Student: A phenylalanine juts from one helix of this site. The target is a bacterial polymerase beta nucleotidyltransferase domain-containing protein, and the binder is a 93-residue minibinder.

Target: MVKKQAPEAVIKYAFFIRKKNPGIKKIYIFGSYAKGTSHQNSDIDLAVVFDHLSDSFDMQVDLMKMRRAFDTRIEPHPFSESDFNPSNPLANEVLRYGVEIV

Starting binder: EELLEAAAASAKYMLAQMEELADEGFSPRVYFKLQRMHRQFLRELEKILDAIEDDGEESEENDRQLAVYKEQGRKMQKVQRRVLRRIRRRARQ

Co-folded model of the target and the binder:
């Protein structure tokens, strides 16, 4: 049942952004939701790992705007694959406790 | 336009706070706090973009002010990357 822990809207969002951004390698849920400590109003943290990402600010703005059609609790965090390793504290959290969803 | 001016002032204040925090140290705790502050800025930016879209008014001045506001967001990201680089450098030593 690990795959079904993510809300349907989050899964639909993940498929949507993959279609819009072919460079996405992996998408993880992390944070309180992945640890099972979330409550009704908790953010749903998503790590979105790209094979190549030149400007993360513009991408983050775009990903934030796209969530409105799905679930506004979604908090996307773009990474380049080169930054997605244990030396990055946020990436380390995802690698240790995150759940890959699509 | 009054909304954009108030938002720009608030963003400048937030950026100054982030820079002060980054100057105090470079730990994972500092990095996570900087990330939370930047996320707060992004949520405000989202509200501003929605308000402009709903109003249907576009002007050259609004575009210019929005660009200035977005640039403050990019500066916040640079502060985060600076702290991240220091954390990574420390880990290699």
């Amino acid at each position: 049942m690990v795959k079904k822990q993510a809300p349907e809207a989050v899964i639909k969002y993940a498929f949507f952004i993959r279609k819009k951004n072919p460079g996405i390698k992996k998408i993880y849920i992390f944070g309180s939701y992945a640890k099972g400590t979330s409550h009704q109003n908790s953010d749903i943290d998503l790590a979105v790992v790209f094979d190549h990402l030149s400007d993360s600010f513009d991408m983050q703005v775009d990903l934030m705007k796209m969530r409105r059609a799905f679930d506004t609790r979604i908090e996307p965090h773009p990474f380049s694959e080169s930054d997605f390793n244990p030396s990055n504290p946020l990436a380390n959290e995802v690698l240790r406790y995150g759940v890959e969803i699509v | 336009e009054e909304l954009l001016e108030a938002a720009a002032a608030s963003a400048k204040y937030m950026l100054a706070q982030m820079e002060e925090l980054a100057d105090e140290g470079f730990s994972p705790r500092v990095y996570f706090k900087l990330q939370r502050m930047h996320r707060q800025f992004l949520r405000e930016l989202e509200k501003i973009l929605d308000a402009i879209e709903d109003d249907g008014e576009e002007s050259e001045e609004n575009d210019r002010q929005l660009a200035v506001y977005k640039e403050q967001g990019r500066k916040m990201q640079k502060v985060q990357r600076r702290v991240l680089r220091r954390i990574r450098r420390r880990a290699r030593q």

Tutor: That is the target's Phe57, which meets the binder's second and third helices. Every structure here is computed, and every verdict on binding is a prediction, with nothing measured. Each variant is compared with the baseline, the best design so far.

Student: Take L45K, E46S and R88F. The binder's Leu45 touches the target's Val61, Glu46 pairs with its Arg67, and Arg88 engages its Asp83 and Ser87. Is this an improvement?

Tutor: No, it's predicted to be a large step backward, with no reliable pose. Putting charge against valine while removing salt bridges could explain it, but the substitutions can't be separated.

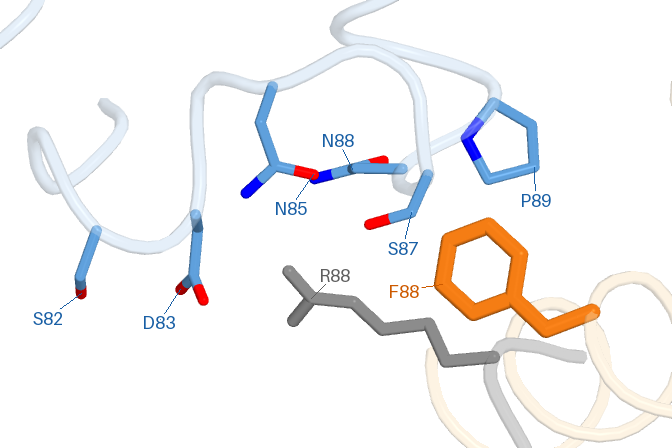
R88F near the target's Asp83 and Ser87, with the old side chain gray, the new one orange and target residues blue. Each close-up shows one of several predicted models, with close polar atoms joined by dashes; the text follows the consensus of the predictions, so the two can differ.

Student: What is expected of F32L, R43K and L84S? The binder's Phe32 rests on the target's Pro89 and Leu90, Arg43 pairs with its Glu75, and Leu84 meets its Asn88.

Tutor: Likely comparable to the baseline. Leucine keeps Pro89, lysine switches to the target's Asp43, and serine only grazes the loop. Trading one acidic partner for another may cost little.

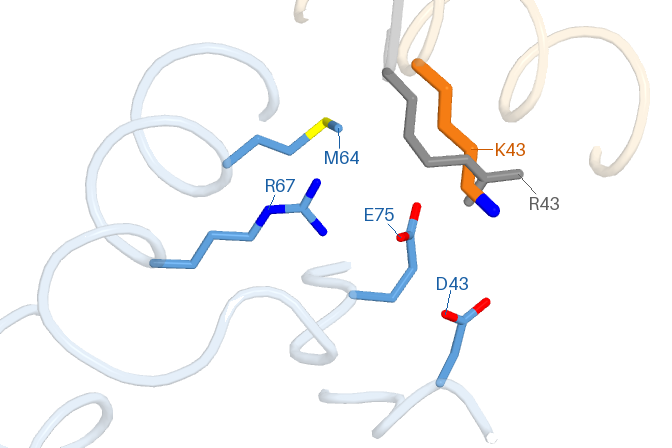
R43K with the target's Asp43 and Glu75.

Student: Would ordering M14A with R88Q give me a better binder? Met14, in the first helix, has no lasting target contact; Arg88 pairs with the target's Asp83.

Tutor: No, an equivalent one is predicted. Alanine stays uninvolved, and glutamine still hydrogen-bonds to the target's Ser87, so that salt bridge seems dispensable.

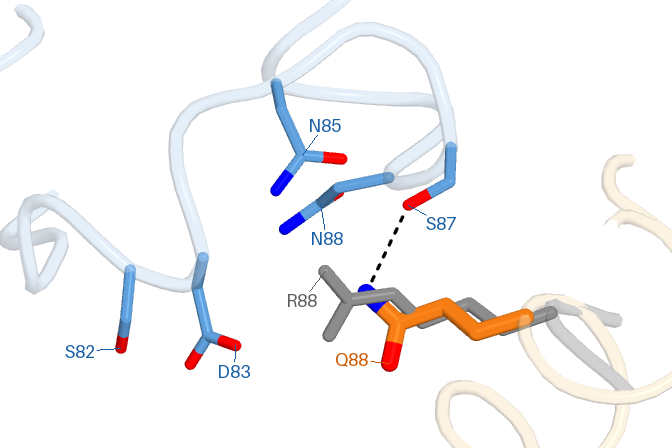
R88Q with the target's Asp83 and Ser87.

Student: With L49A and L84I, is binding tightened or loosened? Leu49 skims the target's Val61 and Lys65, and Leu84 lies against its Asn88.

Tutor: Seemingly neither, in the model. Alanine loses contact and isoleucine only brushes Asn88, suggesting that neither leucine contributes much.

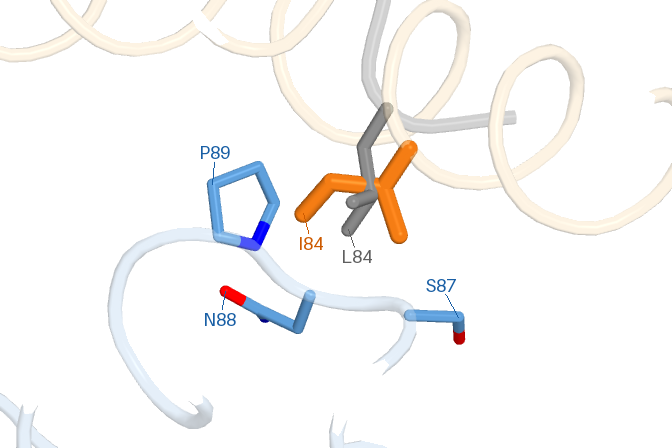
L84I beside the target's Asn88.

Student: Do Y31R, F32Y and R39K improve things? The binder's rings cover the target's Pro89, Phe32 also reaches its Leu90, and Arg39 engages its Asp45 and Glu75.

Tutor: No, predicted binding is far worse, and no trustworthy pose emerges. Extra charge and polarity may suit that nonpolar loop poorly, though no substitution is isolated.

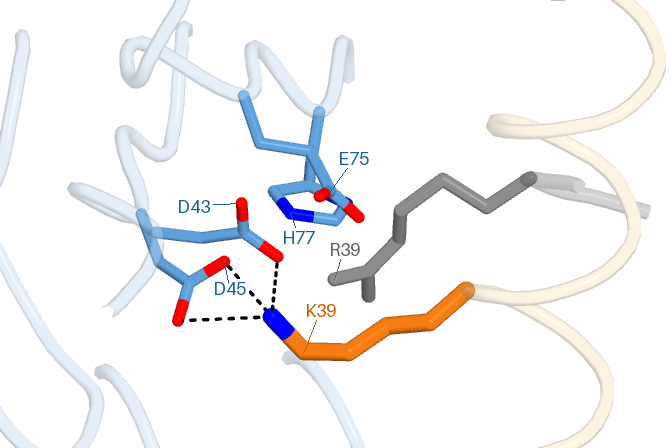
R39K with the target's Asp43, Asp45 and Glu75.

Student: Give me the outlook for L42R, L45E and G73R. The leucines touch the target's Gln60 and Val61 respectively, and Gly73 just reaches its Phe57.

Tutor: Likely severely impaired, and the model can't place the binder with confidence. Charged side chains crowding a largely hydrophobic surface are a plausible cause.

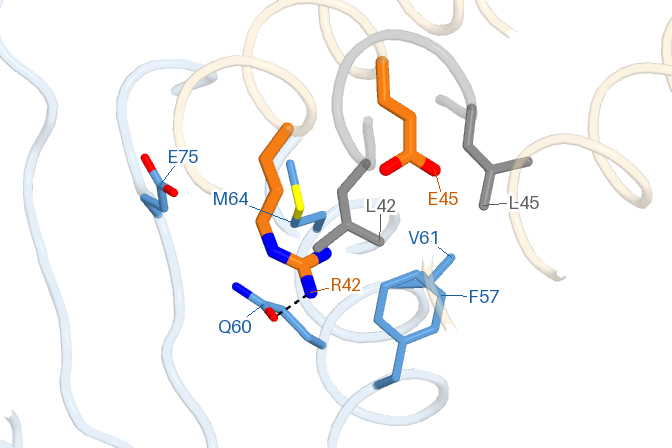
L42R and L45E facing the target's Phe57, Gln60 and Val61.

Student: Would F32W, Q35L and D50E be a better order? Phe32 covers the target's Pro89 and Leu90, Gln35 grazes its His77 and Leu90, and Asp50 pairs with its Arg68.

Tutor: No, the prediction is an equivalent binder. Tryptophan also reaches the target's Glu93, leucine settles on Leu90, and glutamate touches Arg68 without a salt bridge. Gains and losses may cancel.

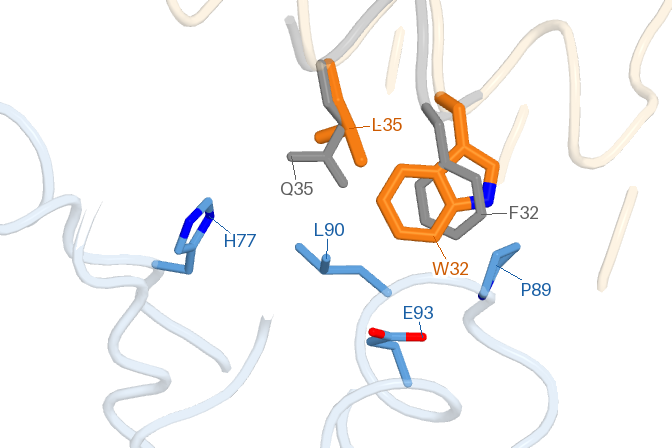
F32W and Q35L around the target's Pro89, Leu90 and Glu93.

Student: Do R39T, K70D and R88K tighten or loosen binding? Arg39 pairs with the target's Asp45, Lys70 lies on its Phe57, and Arg88 engages its Asp83 and Ser87.

Tutor: Loosened, by the look of the prediction. Threonine touches the target's Glu75 but loses Asp45, while lysine keeps Asp83. The new aspartate sits near the target's Asp58, so repulsion is a reasonable suspect.

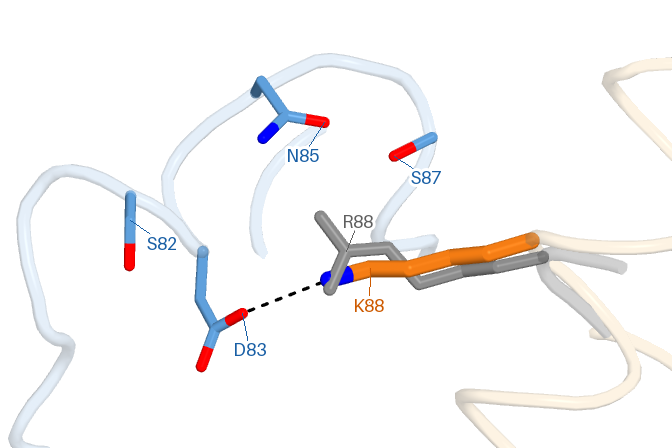
R88K with the target's Asp83 and Ser87.

Student: Is K70I with R74M an improvement? Both original third-helix residues lean on the target's Phe57, and Arg74 pairs with its Asp58.

Tutor: No, it's a predicted step backward. Both replacements still touch Phe57, but the salt bridge goes. This acidic rim probably prefers side chains combining a greasy stem with a positive tip.

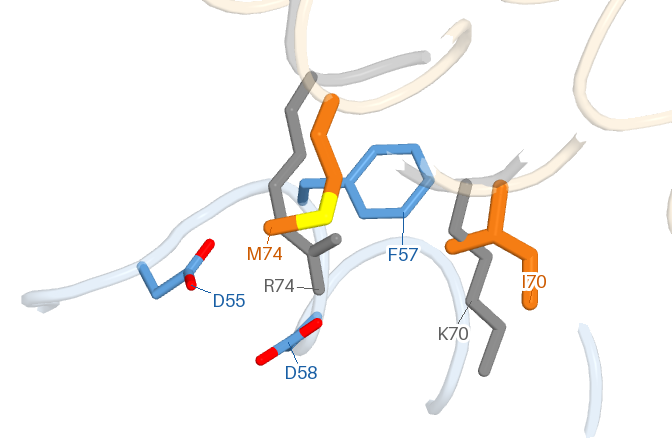
K70I and R74M around the target's Asp55, Phe57 and Asp58.

Student: What should I expect from H38Y and R81Q? His38 contacts the target's Phe57; Arg81 has no regular partner.

Tutor: Likely on par with the baseline. Tyrosine keeps Phe57 and glutamine brushes the target's Asp83. One ring apparently serves as well as the other.

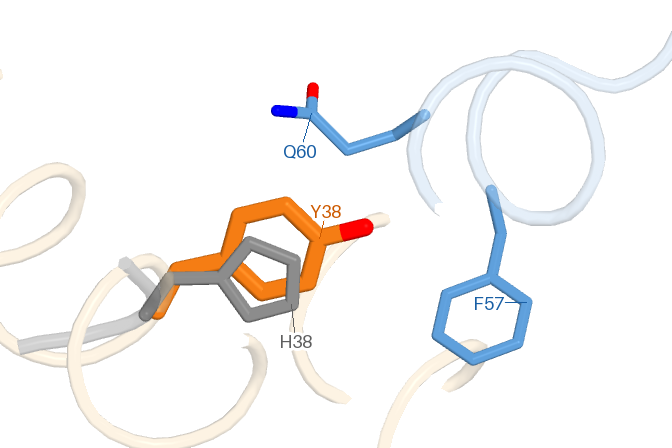
H38Y with the target's Phe57 and Gln60.

Student: Would ordering E46D with R81E get me a better binder? Glu46 pairs with the target's Arg67, and Arg81 is still unengaged.

Tutor: Yes, a better one is predicted, and it becomes the baseline. The binder's Asp46 pairs with both Arg67 and Arg68 of the target, hydrogen-bonds through backbone to Arg68 and touches its Met64. Glu81 merely skims the target's Ser56. The shorter acid may fit the arginines better, though it isn't tested alone.

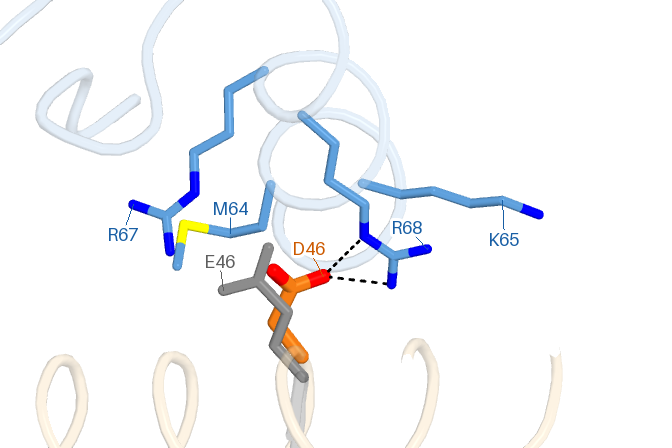
E46D with the target's Met64, Arg67 and Arg68.

Student: Tighter or looser with H38L, D50W and R88Q? His38 touches the target's Phe57, Asp50 pairs with its Arg68, and Arg88 holds its Asp83 and Ser87.

Tutor: Tighter, the model suggests, so all three carry forward. Leucine only grazes the target's Gln60, tryptophan lies on Arg68 and its Thr72, and glutamine keeps Ser87. Elsewhere, the binder's Gln35 hydrogen-bonds to the target's His77, and the binder's Gln77 to Gln60. The gain may come from this wider rearrangement.

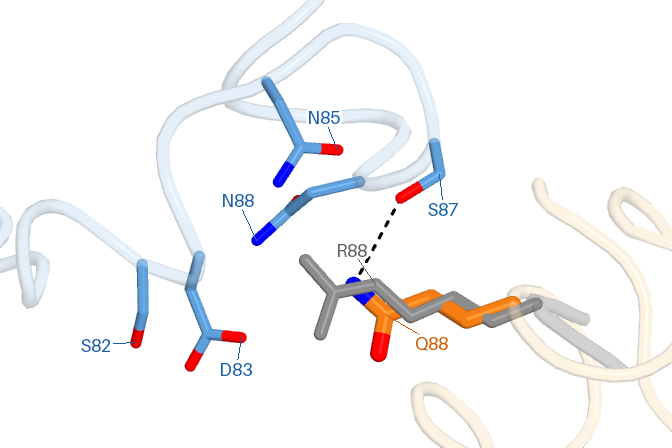
R88Q near the target's Asp83 and Ser87.

Student: Do D46E and K70E improve on that? Asp46 bridges the target's Arg67 and Arg68, while Lys70 now just skims its Phe57.

Tutor: No, predicted binding worsens. The binder's Glu46 keeps Arg67 and the target's Met64 but loses Arg68, and Glu70 still skims Phe57. That fits a preference for aspartate at 46, although negative charge near the acidic rim could also hurt.

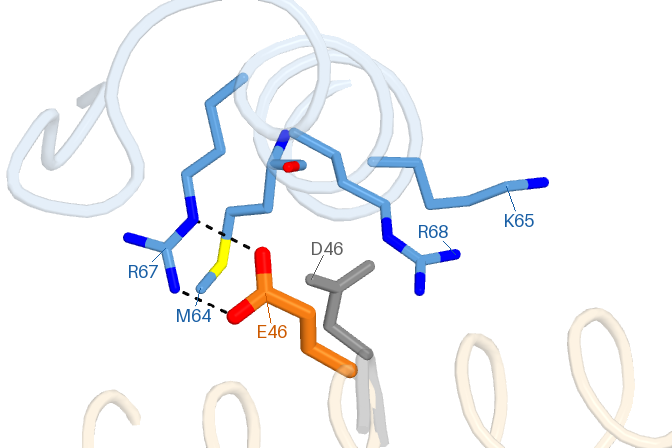
D46E beside the target's Arg67 and Arg68.

Student: What is the forecast for Q40R with F41I? Gln40 has no persistent contact, and Phe41 sits against the target's Phe57.

Tutor: Likely impaired. Neither replacement holds a target contact. Other binder residues close in on Phe57, but apparently can't replace the ring-to-ring packing.

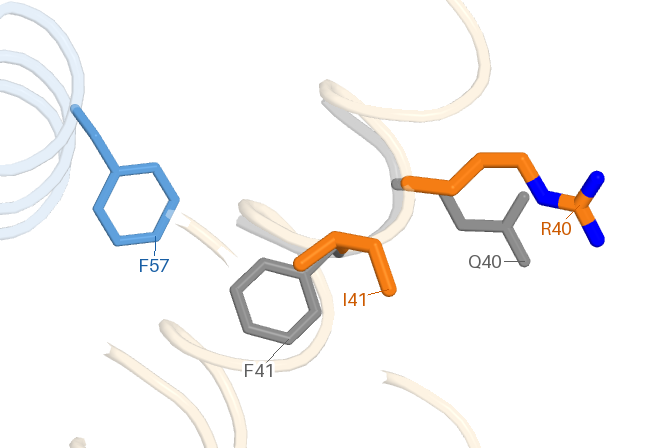
F41I and Q40R with the target's Phe57.

Student: Would Q40R with K78R buy me a better binder? Neither original residue steadily touches the target.

Tutor: No, an equivalent one is expected, and neither arginine finds a partner. With Q40R apparently harmless here, F41I is the likelier cause of the previous loss.

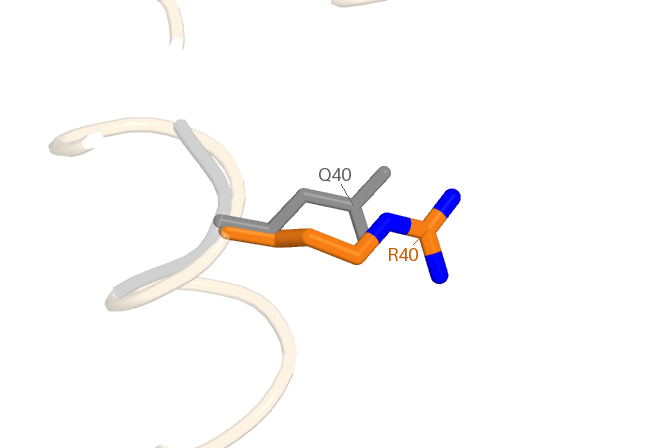
Q40R, with no target residue close enough to draw.

Student: Do Y31F, L49F and K70M tighten or loosen things? Tyr31 rests on the target's Pro89, Leu49 grazes its Val61 and Arg68, and Lys70 grazes its Phe57.

Tutor: Loosened, going by the prediction. The binder's Phe31 adds the target's Leu90, Phe49 presses on Val61 and its Lys65, and Met70 lies on Phe57. However, the binder's Gln35 and Arg39 lose the target's His77, and Asp46 leaves its Met64. Added bulk may disturb the fit, or the lysine's charge may be missed.

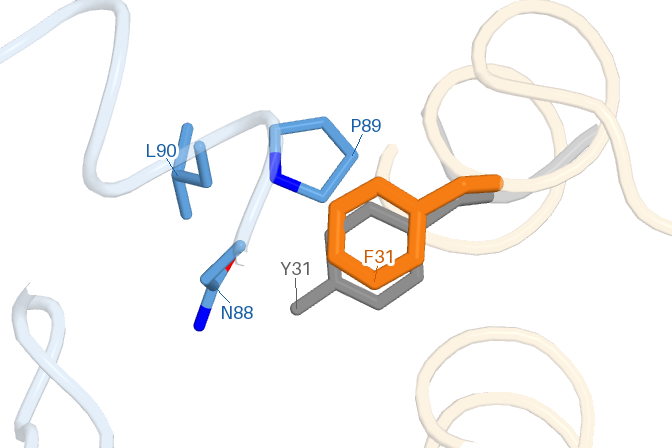
Y31F with the target's Pro89 and Leu90.

Student: Is E20A with W50D an improvement? Glu20 makes no stable target contact, and Trp50 covers the target's Arg68 and Thr72.

Tutor: No, it's predicted to be on par. Alanine stays uninvolved, and aspartate restores the Arg68 salt bridge. Arginine can accept a ring or an acid, so tryptophan alone probably doesn't explain the earlier gain.

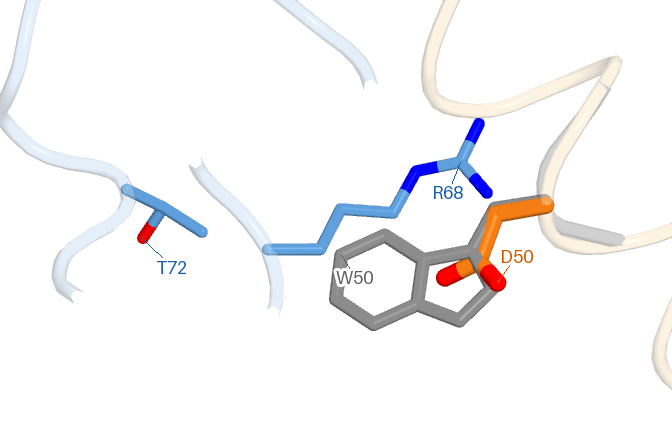
W50D with the target's Arg68 and Thr72.

Student: What is expected of R39N with L42F? Arg39 pairs with the target's Asp43, Asp45 and Glu75 and touches its His77; Leu42 meets its Phe57 and Gln60.

Tutor: Likely improved, making this the baseline. Asparagine gives up those salt bridges and simply touches Glu75. The binder's Phe42 spans Phe57, Gln60, Val61 and Met64 on the target helix. Broader hydrophobic coverage plausibly outweighs the lost pairing, though the substitutions come together.

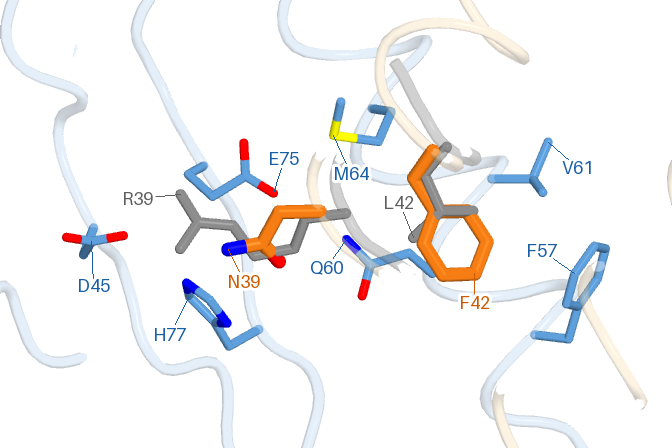
L42F and R39N with the target's Phe57, Gln60, Val61, Met64 and Glu75.

Student: Would ordering F41I with L49F give me something better? Phe41 contacts the target's Phe57, and Leu49 skims its Val61 and Arg68.

Tutor: No, a worse binder is predicted. Isoleucine again loses Phe57. The binder's Phe49 reaches Val61 and the target's Lys65, but Asp46 loses its Arg68 salt bridge. Both substitutions appear in earlier setbacks, so either may contribute.

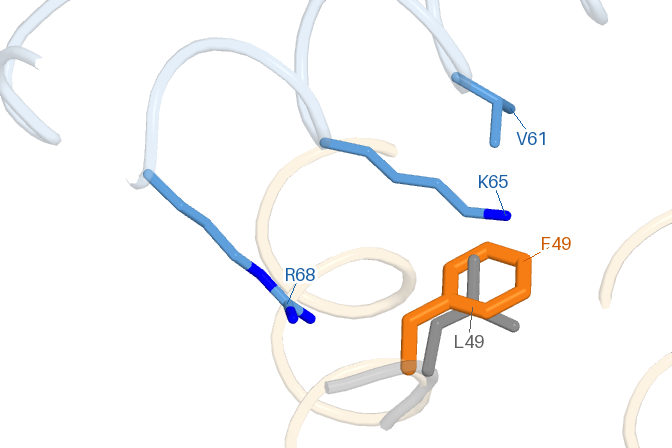
L49F with the target's Val61, Lys65 and Arg68.

Student: Which design comes out best overall?

Tutor: The one carrying H38L, R39N, L42F, E46D, D50W, R81E and R88Q. Its modelled interface is confident, and its predicted binding is far better than the starting design's.

Final binder: EELLEAAAASAKYMLAQMEELADEGFSPRVYFKLQRMLNQFFRELDKILWAIEDDGEESEENDRQLAVYKEQGRKMQKVQERVLRRIQRRARQ

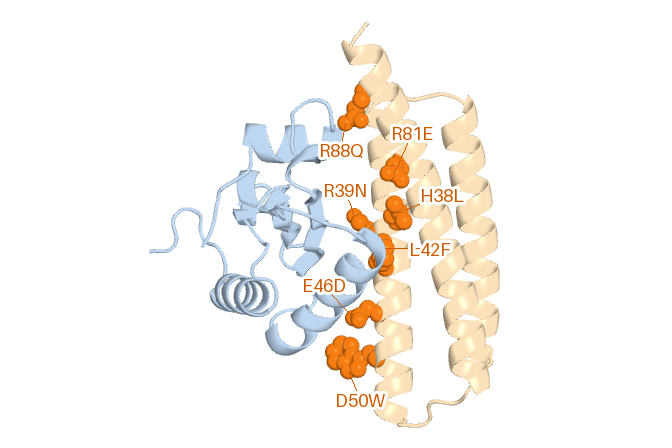
The final complex, with the target pale blue, the binder pale orange and side chains that differ from the start as orange spheres.

Student: So what does this target want from a binder?

Tutor: The predictions favor hydrophobic cover for the target's Phe57, Val61 and Met64, supplied by the binder's Phe41, Phe42 and Leu45. Around that core they favor complementary charges: binder Asp46 for the target's Arg67 and Arg68, and binder Lys70 and Arg74 along Phe57, with Arg74 reaching the target's Asp55 and Asp58.

The target's Pro89 and Leu90 seem to suit rings or nonpolar side chains at binder positions 31 and 32. There is more freedom at 50, which takes tryptophan or an acid, and at 88, where glutamine suffices.

Variants with charge at binder positions 31, 42 or 45, a replacement for Lys70, isoleucine at 41 or phenylalanine at 49 all fare worse in the predictions. Those are the substitutions to avoid, bearing in mind that each comes with others.